Biochemist: The target is a single-stranded DNA-binding protein from Synechococcales, with this sequence: MTASITLVGRAATPLAAVFYESGSVRVTFAVTINRRRFGGPSEPFFLELWGKPAQRAHDEVQLGALIGVVGDLRMQDGKPWILVDRLEVLCAPCSDAAEVA

The starting binder is an antibody Fv, numbered sequentially along each chain: VH: EVQLQESGPSLVKPSQTLSLTCSVTGDSVSSGAFSWIRKFPGNKLEYMGYISKKGVTIYHPSLKSRISITRDTSKNQHYLQLSSVTTEDTATYYCANEGDGYWGEGTLVTVSA VL: DIVLTQSPATLSVTPGDSVSLSCRASQSVNDYLHWYQQKSHESPRLLIKYATTLESGIPSRFSGSGSGTDFTLSINSVETEDFGMYFCQQDISNIDTFGGGTKLEIK

Backbone model:
């Protein structure tokens, strides 16, 4: 059983890529969403991408970038994973300290 | 506006190495990801391979032993080498930018004795 | 490899007709299906990306539909500049594949 999910969040870890002899590419990383109204730190979602979309994400997504994600949510080893269908970079990370405030 | 231009020999002999250059020009020069695609007689298209923005290459499995895609970012050029060619490698060769879907004009390469 | 099968191979129409071109994938490509036009002596031109999204600068008479394995490019009221080759491309796997093309020609 899977659930469709759409979320907007920030890349919370560097993107990890594994390149297979078959030519397949798997990319994983975490995204967090801001839950300001609840006052606590965002809980991470773990993202998994395959194929050419994974290669593009590995090229384009920087740590802290704002991204939009559509995919299938599933529990793997007790953690929420999204098998990503589509990912779009909405905003590059804010430049250095100017965005800390 | 970005333009892509393929260049290289139009005639190559069997068993030689085919070498092509893709030059990127225009208002905004991209160091993005690039691919090589060929169109055989009869209009069949084959995606040959890709070089990512970070320099990672991915090749069609049937070509993996004969193909090399490289780049020189200081010259805004990408290169295709295909070794041990046969007449079955006769095709129009295109380079393309992966990010925006722009293709070059293509260059016909004939492999003939 | 993911096989893309386009039909029909040739479509003969009169300007003003509305047409639909089919692309069928051998396995799901989700919405990673793109449509290109190639006129004689020109570079291929991206028309539709991600099955349904019209590329900037492309006339609104072009539209795309479908997901998964069955995709359609529609041209509402064909104009004389629309004649040429149309092909679909998938990029969900590491190695793209292309359809065999549909030639749109004047009747």
């Amino acid at each position: 059983m899977t659930a469709s999910i759409t979320l907007v969040g920030r890349a919370a870890t560097p993107l990890a890529a594994v390149f297979y002899e078959s030519g397949s590419v798997r990319v994983t990383f975490a995204v967090t969403i801001n839950r300001r109204r609840f006052g606590g730190p965002s809980e991470p979602f773990f993202l998994e991408l395959w194929g050419k979309p994974a290669q593009r994400a590995h090229d384009e997504v920087q740590l802290g970038a704002l991204i939009g994600v559509v995919g299938d949510l599933r529990m793997q080893d007790g953690k929420p994973w999204i098998l990503v269908d589509r990912l779009e970079v909405l905003c590059a990370p804010c430049s250095d300290a100017a965005e800390v405030a | 506006e970005v333009q892509l231009q393929e260049s290289g020999p139009s005639l190559v002999k069997p068993s030689q190495t085919l070498s092509l250059t893709c030059s990127v020009t225009g208002d905004s020069v991209s160091s993005g990801a690039f691919s090589w695609i060929r169109k055989f007689p009869g209009n069949k298209l084959e995606y040959m391979g890709y070089i990512s923005k970070k320099g990672v290459t991915i090749y069609h499995p049937s070509l993996k032993s004969r193909i090399s895609i490289t780049r020189d970012t200081s010259k805004n050029q990408h290169y295709l080498q295909l070794s041990s060619v046969t007449t079955e490698d006769t095709a129009t060769y295109y380079c393309a930018n992966e990010g925006d879907g722009y293709w070059g004009e293509g260059t016909l390469v004939t492999v003939s004795a | 490899d993911i096989v893309l099968t386009q039909s029909p191979a040739t479509l003969s129409v009169t300007p003003g007709d509305s047409v639909s071109l089919s692309c069928r994938a051998s396995q799901s490509v989700n919405d990673y299906l793109h449509w290109y036009q190639q006129k004689s002596h020109e570079s291929p031109r991206l028309l539709i990306k991600y099955a349904t999204t019209l590329e900037s600068g492309i006339p609104s008479r072009f539209s795309g539909s479908g997901s998964g394995t069955d995709f359609t490019l529609s041209i509402n009221s064909v104009e004389t500049e629309d004649f040429g080759m149309y092909f679909c491309q998938q990029d969900i796997s590491n190695i793209d594949t292309f359809g065999g093309g549909t030639k749109l020609e004047i009747k």

Where do they meet?

Structural biologist: Mainly along a target helix carrying K52, P53, Q55, R56, H58, D59 and E60. Nearby target strands and loops add F19, E21 through V25, W50, G51, D85 and R86. Every structure and effect on binding we discuss is a computed prediction, not a measurement.

Biochemist: What does light-chain N30Y do to the starting design?

Structural biologist: It is predicted to be severely damaging. This CDR-L1 asparagine hydrogen-bonds to target D85. The tyrosine ring may be too bulky here, but the mutant has no reliable docking arrangement in which to check that.

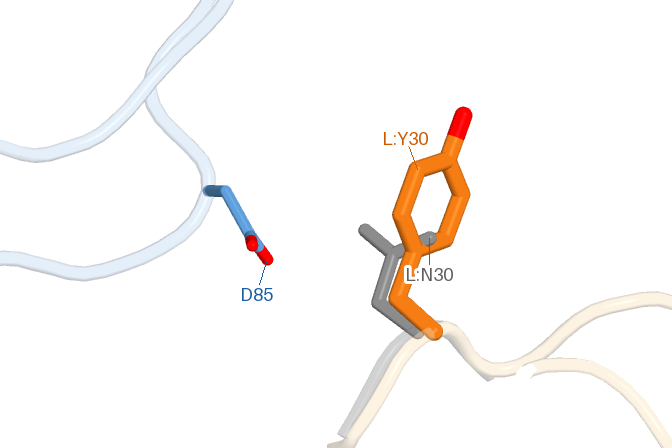
Light-chain N30Y overlaid on the earlier pose near target D85, with the old side chain gray, the new one orange and the target blue. Each close-up shows one of several predicted models, with close polar atoms joined by dashes; the description keeps to bonds found in a majority of the models.

Biochemist: And light-chain Y32W, in the same loop?

Structural biologist: That ranks lower than the start. Tyrosine rests against target P53 and D85 and hydrogen-bonds to the D85 backbone. The mutant's placement is uncertain, but tryptophan is larger and lacks the hydroxyl, so it probably cannot reproduce that fit.

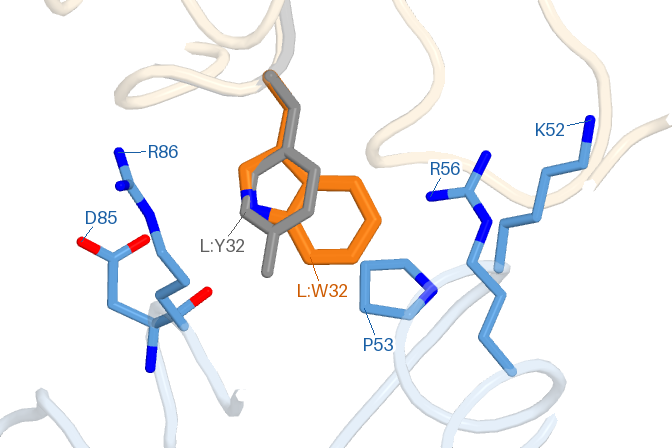
Light-chain Y32W on the earlier pose, with target P53, D85 and R86.

Biochemist: What about heavy-chain S52H?

Structural biologist: It ranks far below the start. This small CDR-H2 serine lies against target Q55, perhaps leaving no room for a ring. Histidine's own contacts cannot be assigned with confidence.

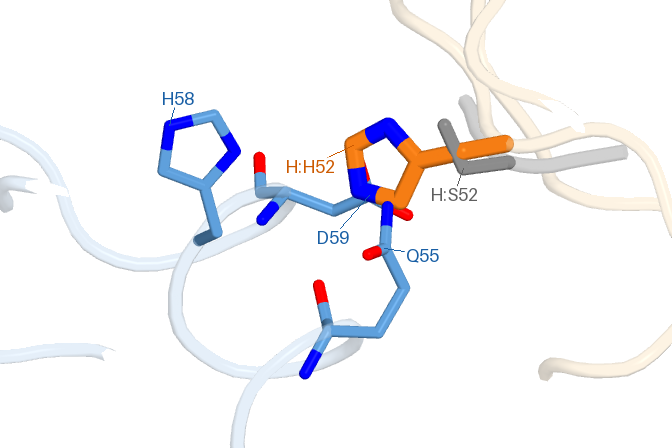
Heavy-chain S52H on the earlier pose, with target Q55, H58 and D59.

Biochemist: How does heavy-chain I58Y fare?

Structural biologist: It is predicted to be very damaging. The CDR-H2 isoleucine only grazes target G23, V25 and Q55, and no dependable complex emerges with tyrosine. Light contact apparently need not mean spare room.

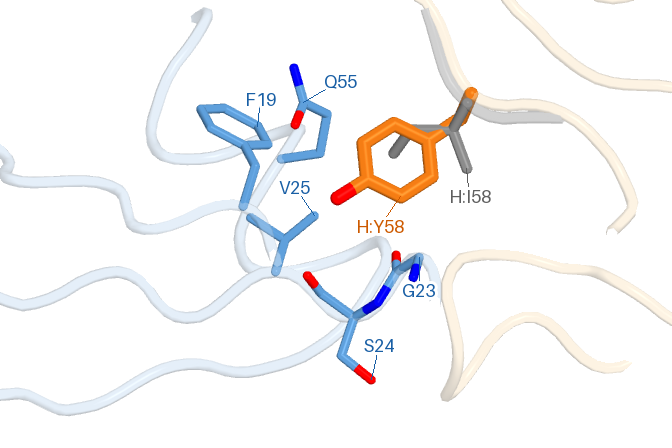
Heavy-chain I58Y on the earlier pose, with target F19, G23, V25 and Q55.

Biochemist: What happens with light-chain I92K?

Structural biologist: It ranks higher than the start and becomes the best design so far. In CDR-L3, isoleucine skims target W50 through P53, and lysine skims G51 through P53. Meanwhile heavy-chain E98 loses its salt bridge to target R56. These contacts don't explain the gain.

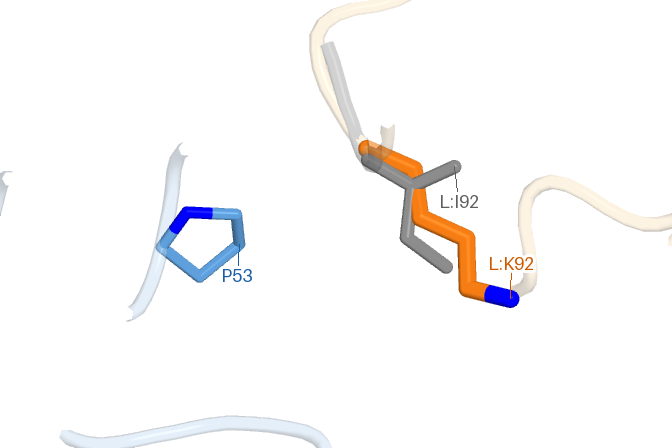
Light-chain I92K beside target P53.

Biochemist: Keeping that lysine, what does heavy-chain E98Y do?

Structural biologist: The mutant ranks far lower than the best design so far. This CDR-H3 glutamate still forms a salt bridge with target K52. Tyrosine gives no trustworthy structure; the missing charge and the added bulk are both plausible causes.

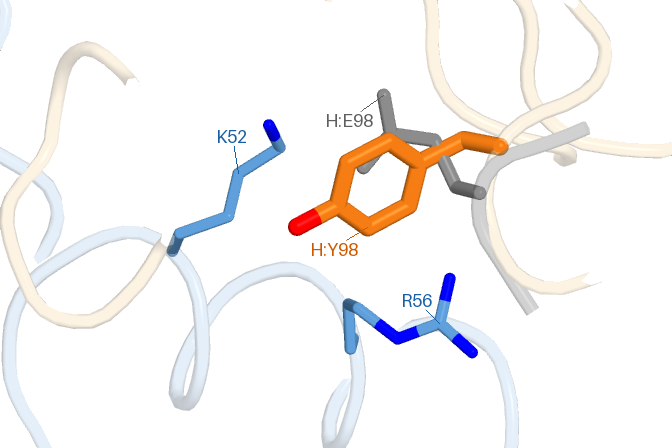
Heavy-chain E98Y with target K52 and R56.

Biochemist: And heavy-chain Y50N together with light-chain N94K?

Structural biologist: The pair is predicted to be strongly damaging. In CDR-H2, tyrosine's packing against target K52 and Q55 gives way to a hydrogen bond with Q55. In CDR-L3, the original asparagine hydrogen-bonds to the target G23 backbone and lies against G23, S24 and G51, whereas lysine merely brushes S24. The heavy chain gains contacts along the helix, but light-chain packing against target D85 and R86 is lost. Neither change can be blamed alone.

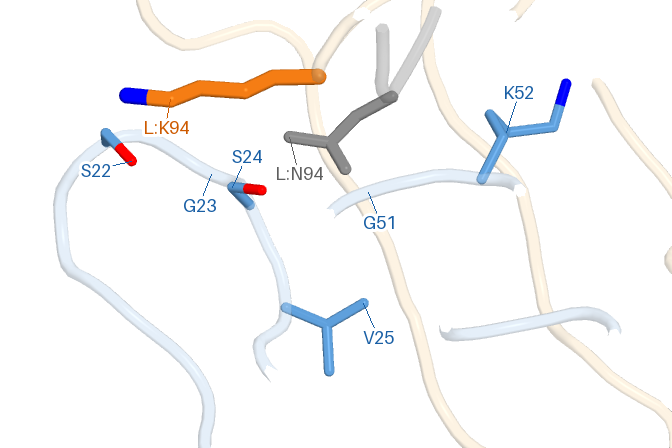
Light-chain N94K with target G23, S24 and G51.

Biochemist: What about light-chain K92D with light-chain N94R?

Structural biologist: Together they rank far lower, and the complex cannot be modelled reliably. One reverses a charge at the edge of the contact; the other replaces the asparagine bonded to target G23. Arginine may be too long there, or unwelcome near target K52, but the effects aren't separable.

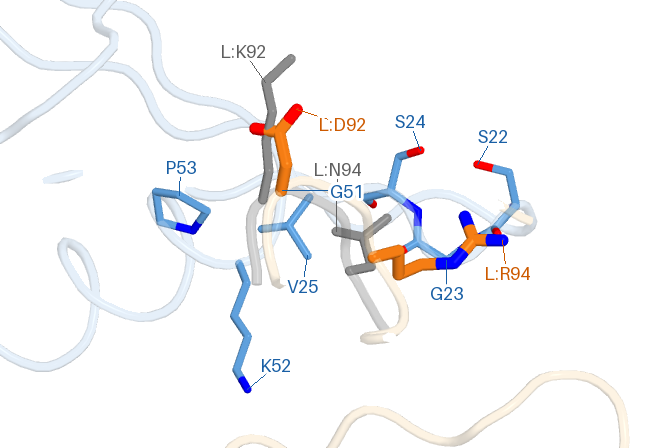
Light-chain K92D and N94R on the earlier pose, with target G23, G51, K52 and P53.

Biochemist: What does light-chain K92A do alone?

Structural biologist: It ranks lower than the lysine design. Alanine, like lysine, makes only glancing contact around target G51 to P53. Elsewhere, gains include a backbone hydrogen bond between light-chain S93 and target K52, while losses include the one from the heavy-chain K54 backbone to target D59.

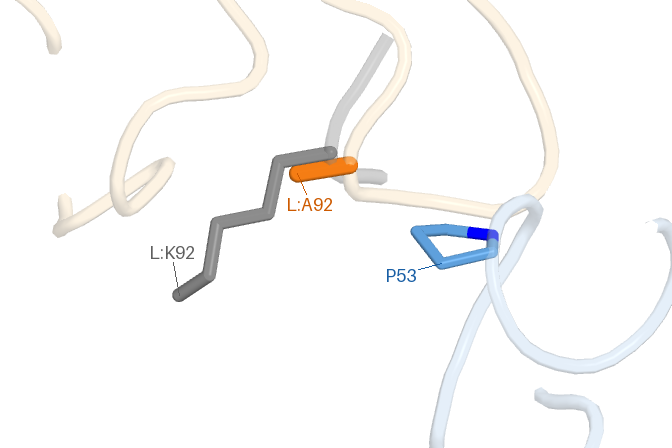
Light-chain K92A beside target P53.

Biochemist: And light-chain K92S?

Structural biologist: That too is predicted to be damaging. Serine hardly reaches target W50 through P53, and the same bond to target D59 disappears. Lysine's advantage may be indirect, perhaps through how the whole Fv sits.

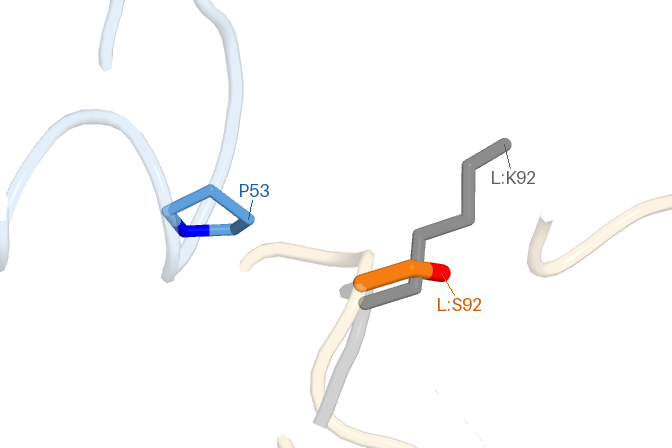
Light-chain K92S beside target P53.

Biochemist: How about heavy-chain Y50A with light-chain D96K?

Structural biologist: This mutant ranks far lower. It removes both the ring lying against target K52 and Q55 and a CDR-L3 aspartate salt-bridged to K52. No clear binding geometry results. Repulsion between the new lysine and target K52 is plausible, though lost packing could also matter.

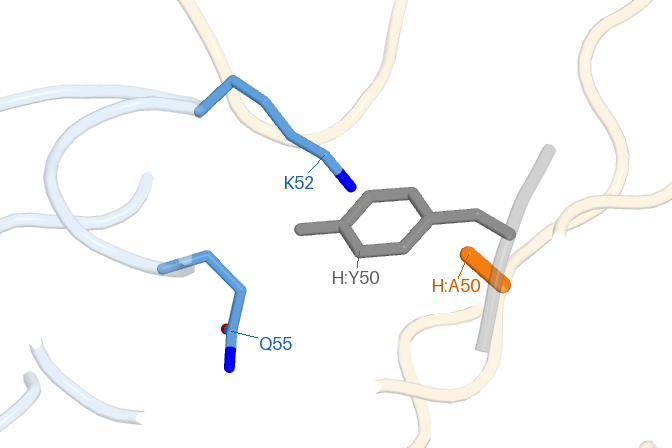
Heavy-chain Y50A with target K52 and Q55.

Biochemist: What does light-chain N94Y do?

Structural biologist: It is predicted to be tolerated, ranking about level, and is not carried forward. Tyrosine still leans on target G23 but gives up asparagine's hydrogen bond and its packing against S24 and G51. A new backbone bond between light-chain S93 and target K52 may compensate. So bulk alone seems acceptable here.

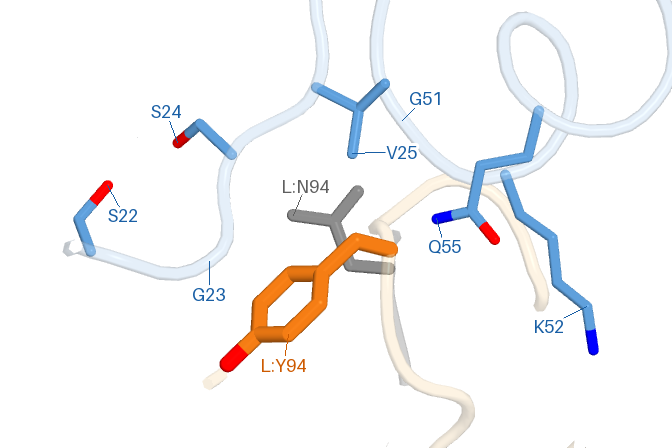
Light-chain N94Y with target G23, S24, G51 and K52.

Biochemist: And light-chain N30I?

Structural biologist: That is predicted to be advantageous, and joins light-chain K92 in the best design so far. Asparagine both hydrogen-bonds to target D85 and rests against it; isoleucine keeps only the packing. The bond therefore looks dispensable, and a compact hydrophobic group may fit where tyrosine does not, although no new contact accounts for the gain.

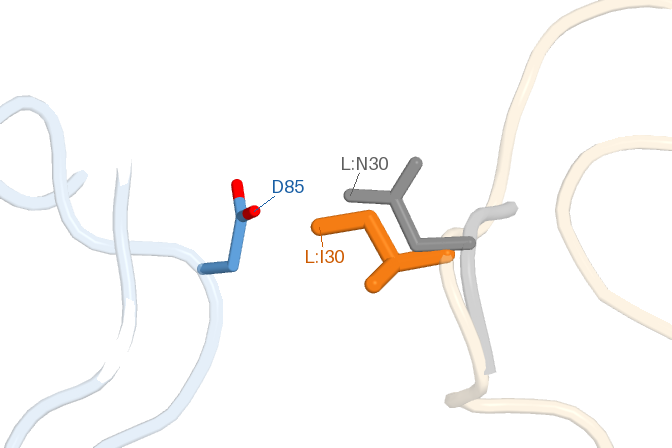
Light-chain N30I beside target D85.

Biochemist: On that background, what about heavy-chain Y50L with light-chain N94T?

Structural biologist: The pair ranks higher, and both changes are kept. Leucine preserves tyrosine's packing against target K52 and Q55. Threonine retains the hydrogen bond to the target G23 backbone and the contact with G51, trades packing at G23 and S24 for V25, and bonds through its own backbone to K52. Heavy-chain K64 also gains a hydrogen bond to the target E21 backbone. The compact pair may seat more snugly, but neither change earns the credit alone.

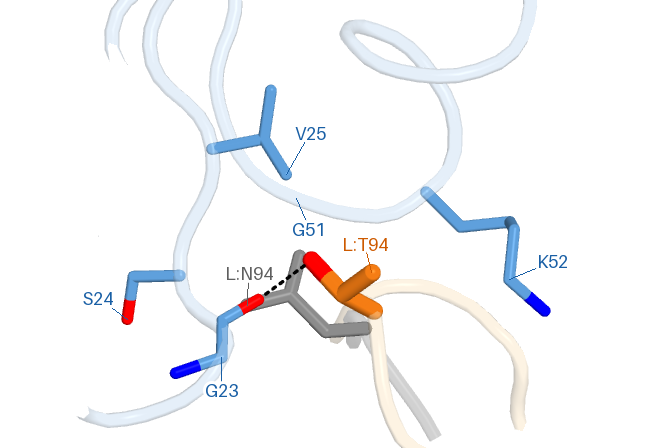
Light-chain N94T with target G23, V25, G51 and K52.

Biochemist: What follows from heavy-chain E98D with light-chain D96S?

Structural biologist: They are predicted to be tolerated, with about the same rank, so the best design so far stands. Heavy-chain E98 by now bridges to both target K52 and R56, and aspartate does likewise. Serine gives up the light-chain salt bridge and scarcely meets target K52. The remaining acids may be enough.

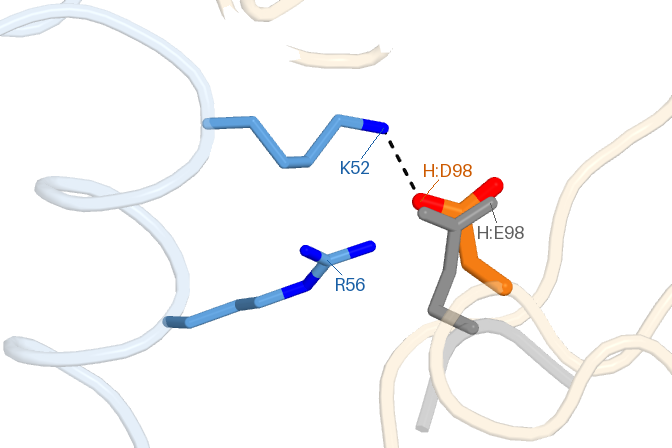
Heavy-chain E98D with target K52 and R56.

Biochemist: And heavy-chain S52N with light-chain T94I?

Structural biologist: That mutant ranks lower. Serine's hydrogen bond to target D59, present in the current design, becomes simple packing with asparagine. Isoleucine lies against target V25 and Q55 but lacks threonine's bonds to G23 and K52. Losing polar contacts at either position could be responsible, despite some gains elsewhere.

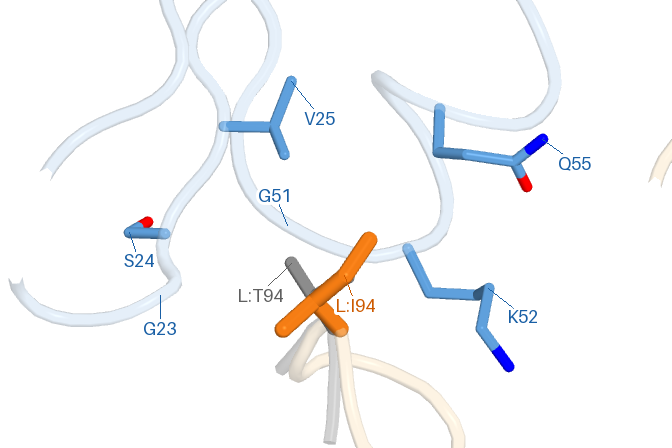
Light-chain T94I with target G23, V25, K52 and Q55.

Biochemist: What about heavy-chain L50W with light-chain D91W?

Structural biologist: The combination is predicted to be highly damaging. The heavy-chain tryptophan keeps leucine's contacts and adds target R56. In CDR-L3, aspartate touches target K52 and salt-bridges to R56, whereas tryptophan simply lies across K52, P53 and R56. Heavy-chain E98 loses its bridge to target R56 too. Extra packing probably cannot repay leaving that arginine without its acidic partners, though the changes aren't isolated.

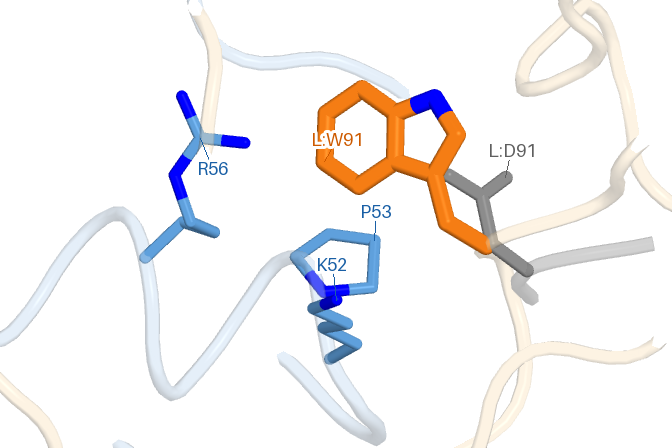
Light-chain D91W with target K52, P53 and R56.

Biochemist: Which design is best overall?

Structural biologist: The one combining heavy-chain Y50L with light-chain N30I, I92K and N94T. It ranks far higher than the start, and its interface is predicted with confidence. Its sequence is: VH: EVQLQESGPSLVKPSQTLSLTCSVTGDSVSSGAFSWIRKFPGNKLEYMGLISKKGVTIYHPSLKSRISITRDTSKNQHYLQLSSVTTEDTATYYCANEGDGYWGEGTLVTVSA VL: DIVLTQSPATLSVTPGDSVSLSCRASQSVIDYLHWYQQKSHESPRLLIKYATTLESGIPSRFSGSGSGTDFTLSINSVETEDFGMYFCQQDKSTIDTFGGGTKLEIK

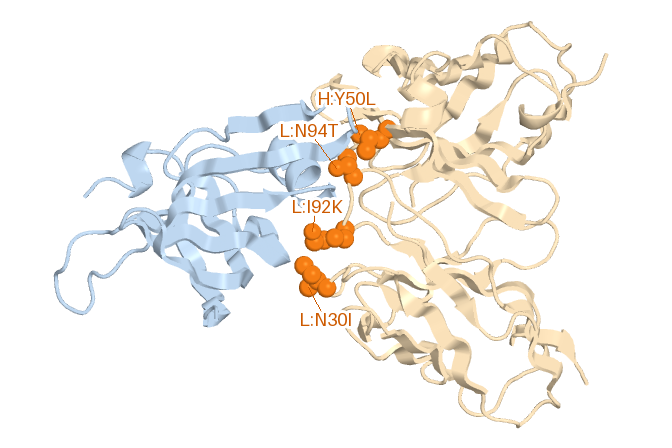
The whole final complex, with the target pale blue, the binder pale orange and side chains that differ from the start as orange spheres.

Biochemist: So what does this target want from a binder?

Structural biologist: The predictions favor acids around target K52 and R56, supplied by heavy-chain E98 and light-chain D91 and D96. The last can become serine, at least alongside heavy-chain E98D. Heavy-chain Y47 adds a hydrogen bond to target K52, while heavy-chain S52, K53 and K54 hold the helix around target D59. On the flanks, heavy-chain V56 and I58 cover target F19, heavy-chain K64 pairs with target E21, and light-chain D31, Y32 and Y50 engage the target's D85 and R86 patch.

They also favor leucine at heavy-chain 50 paired with a small hydrogen-bonding threonine at light-chain 94, a compact hydrophobic isoleucine at light-chain 30, and lysine at light-chain 92, although that preference remains unexplained.

They disfavor new or larger rings at light-chain 30 and 32 and heavy-chain 52, 58 and 98. From paired changes only, they also argue against positive charge at light-chain 94 or 96, and against trading the salt bridges to target R56 for aromatic bulk.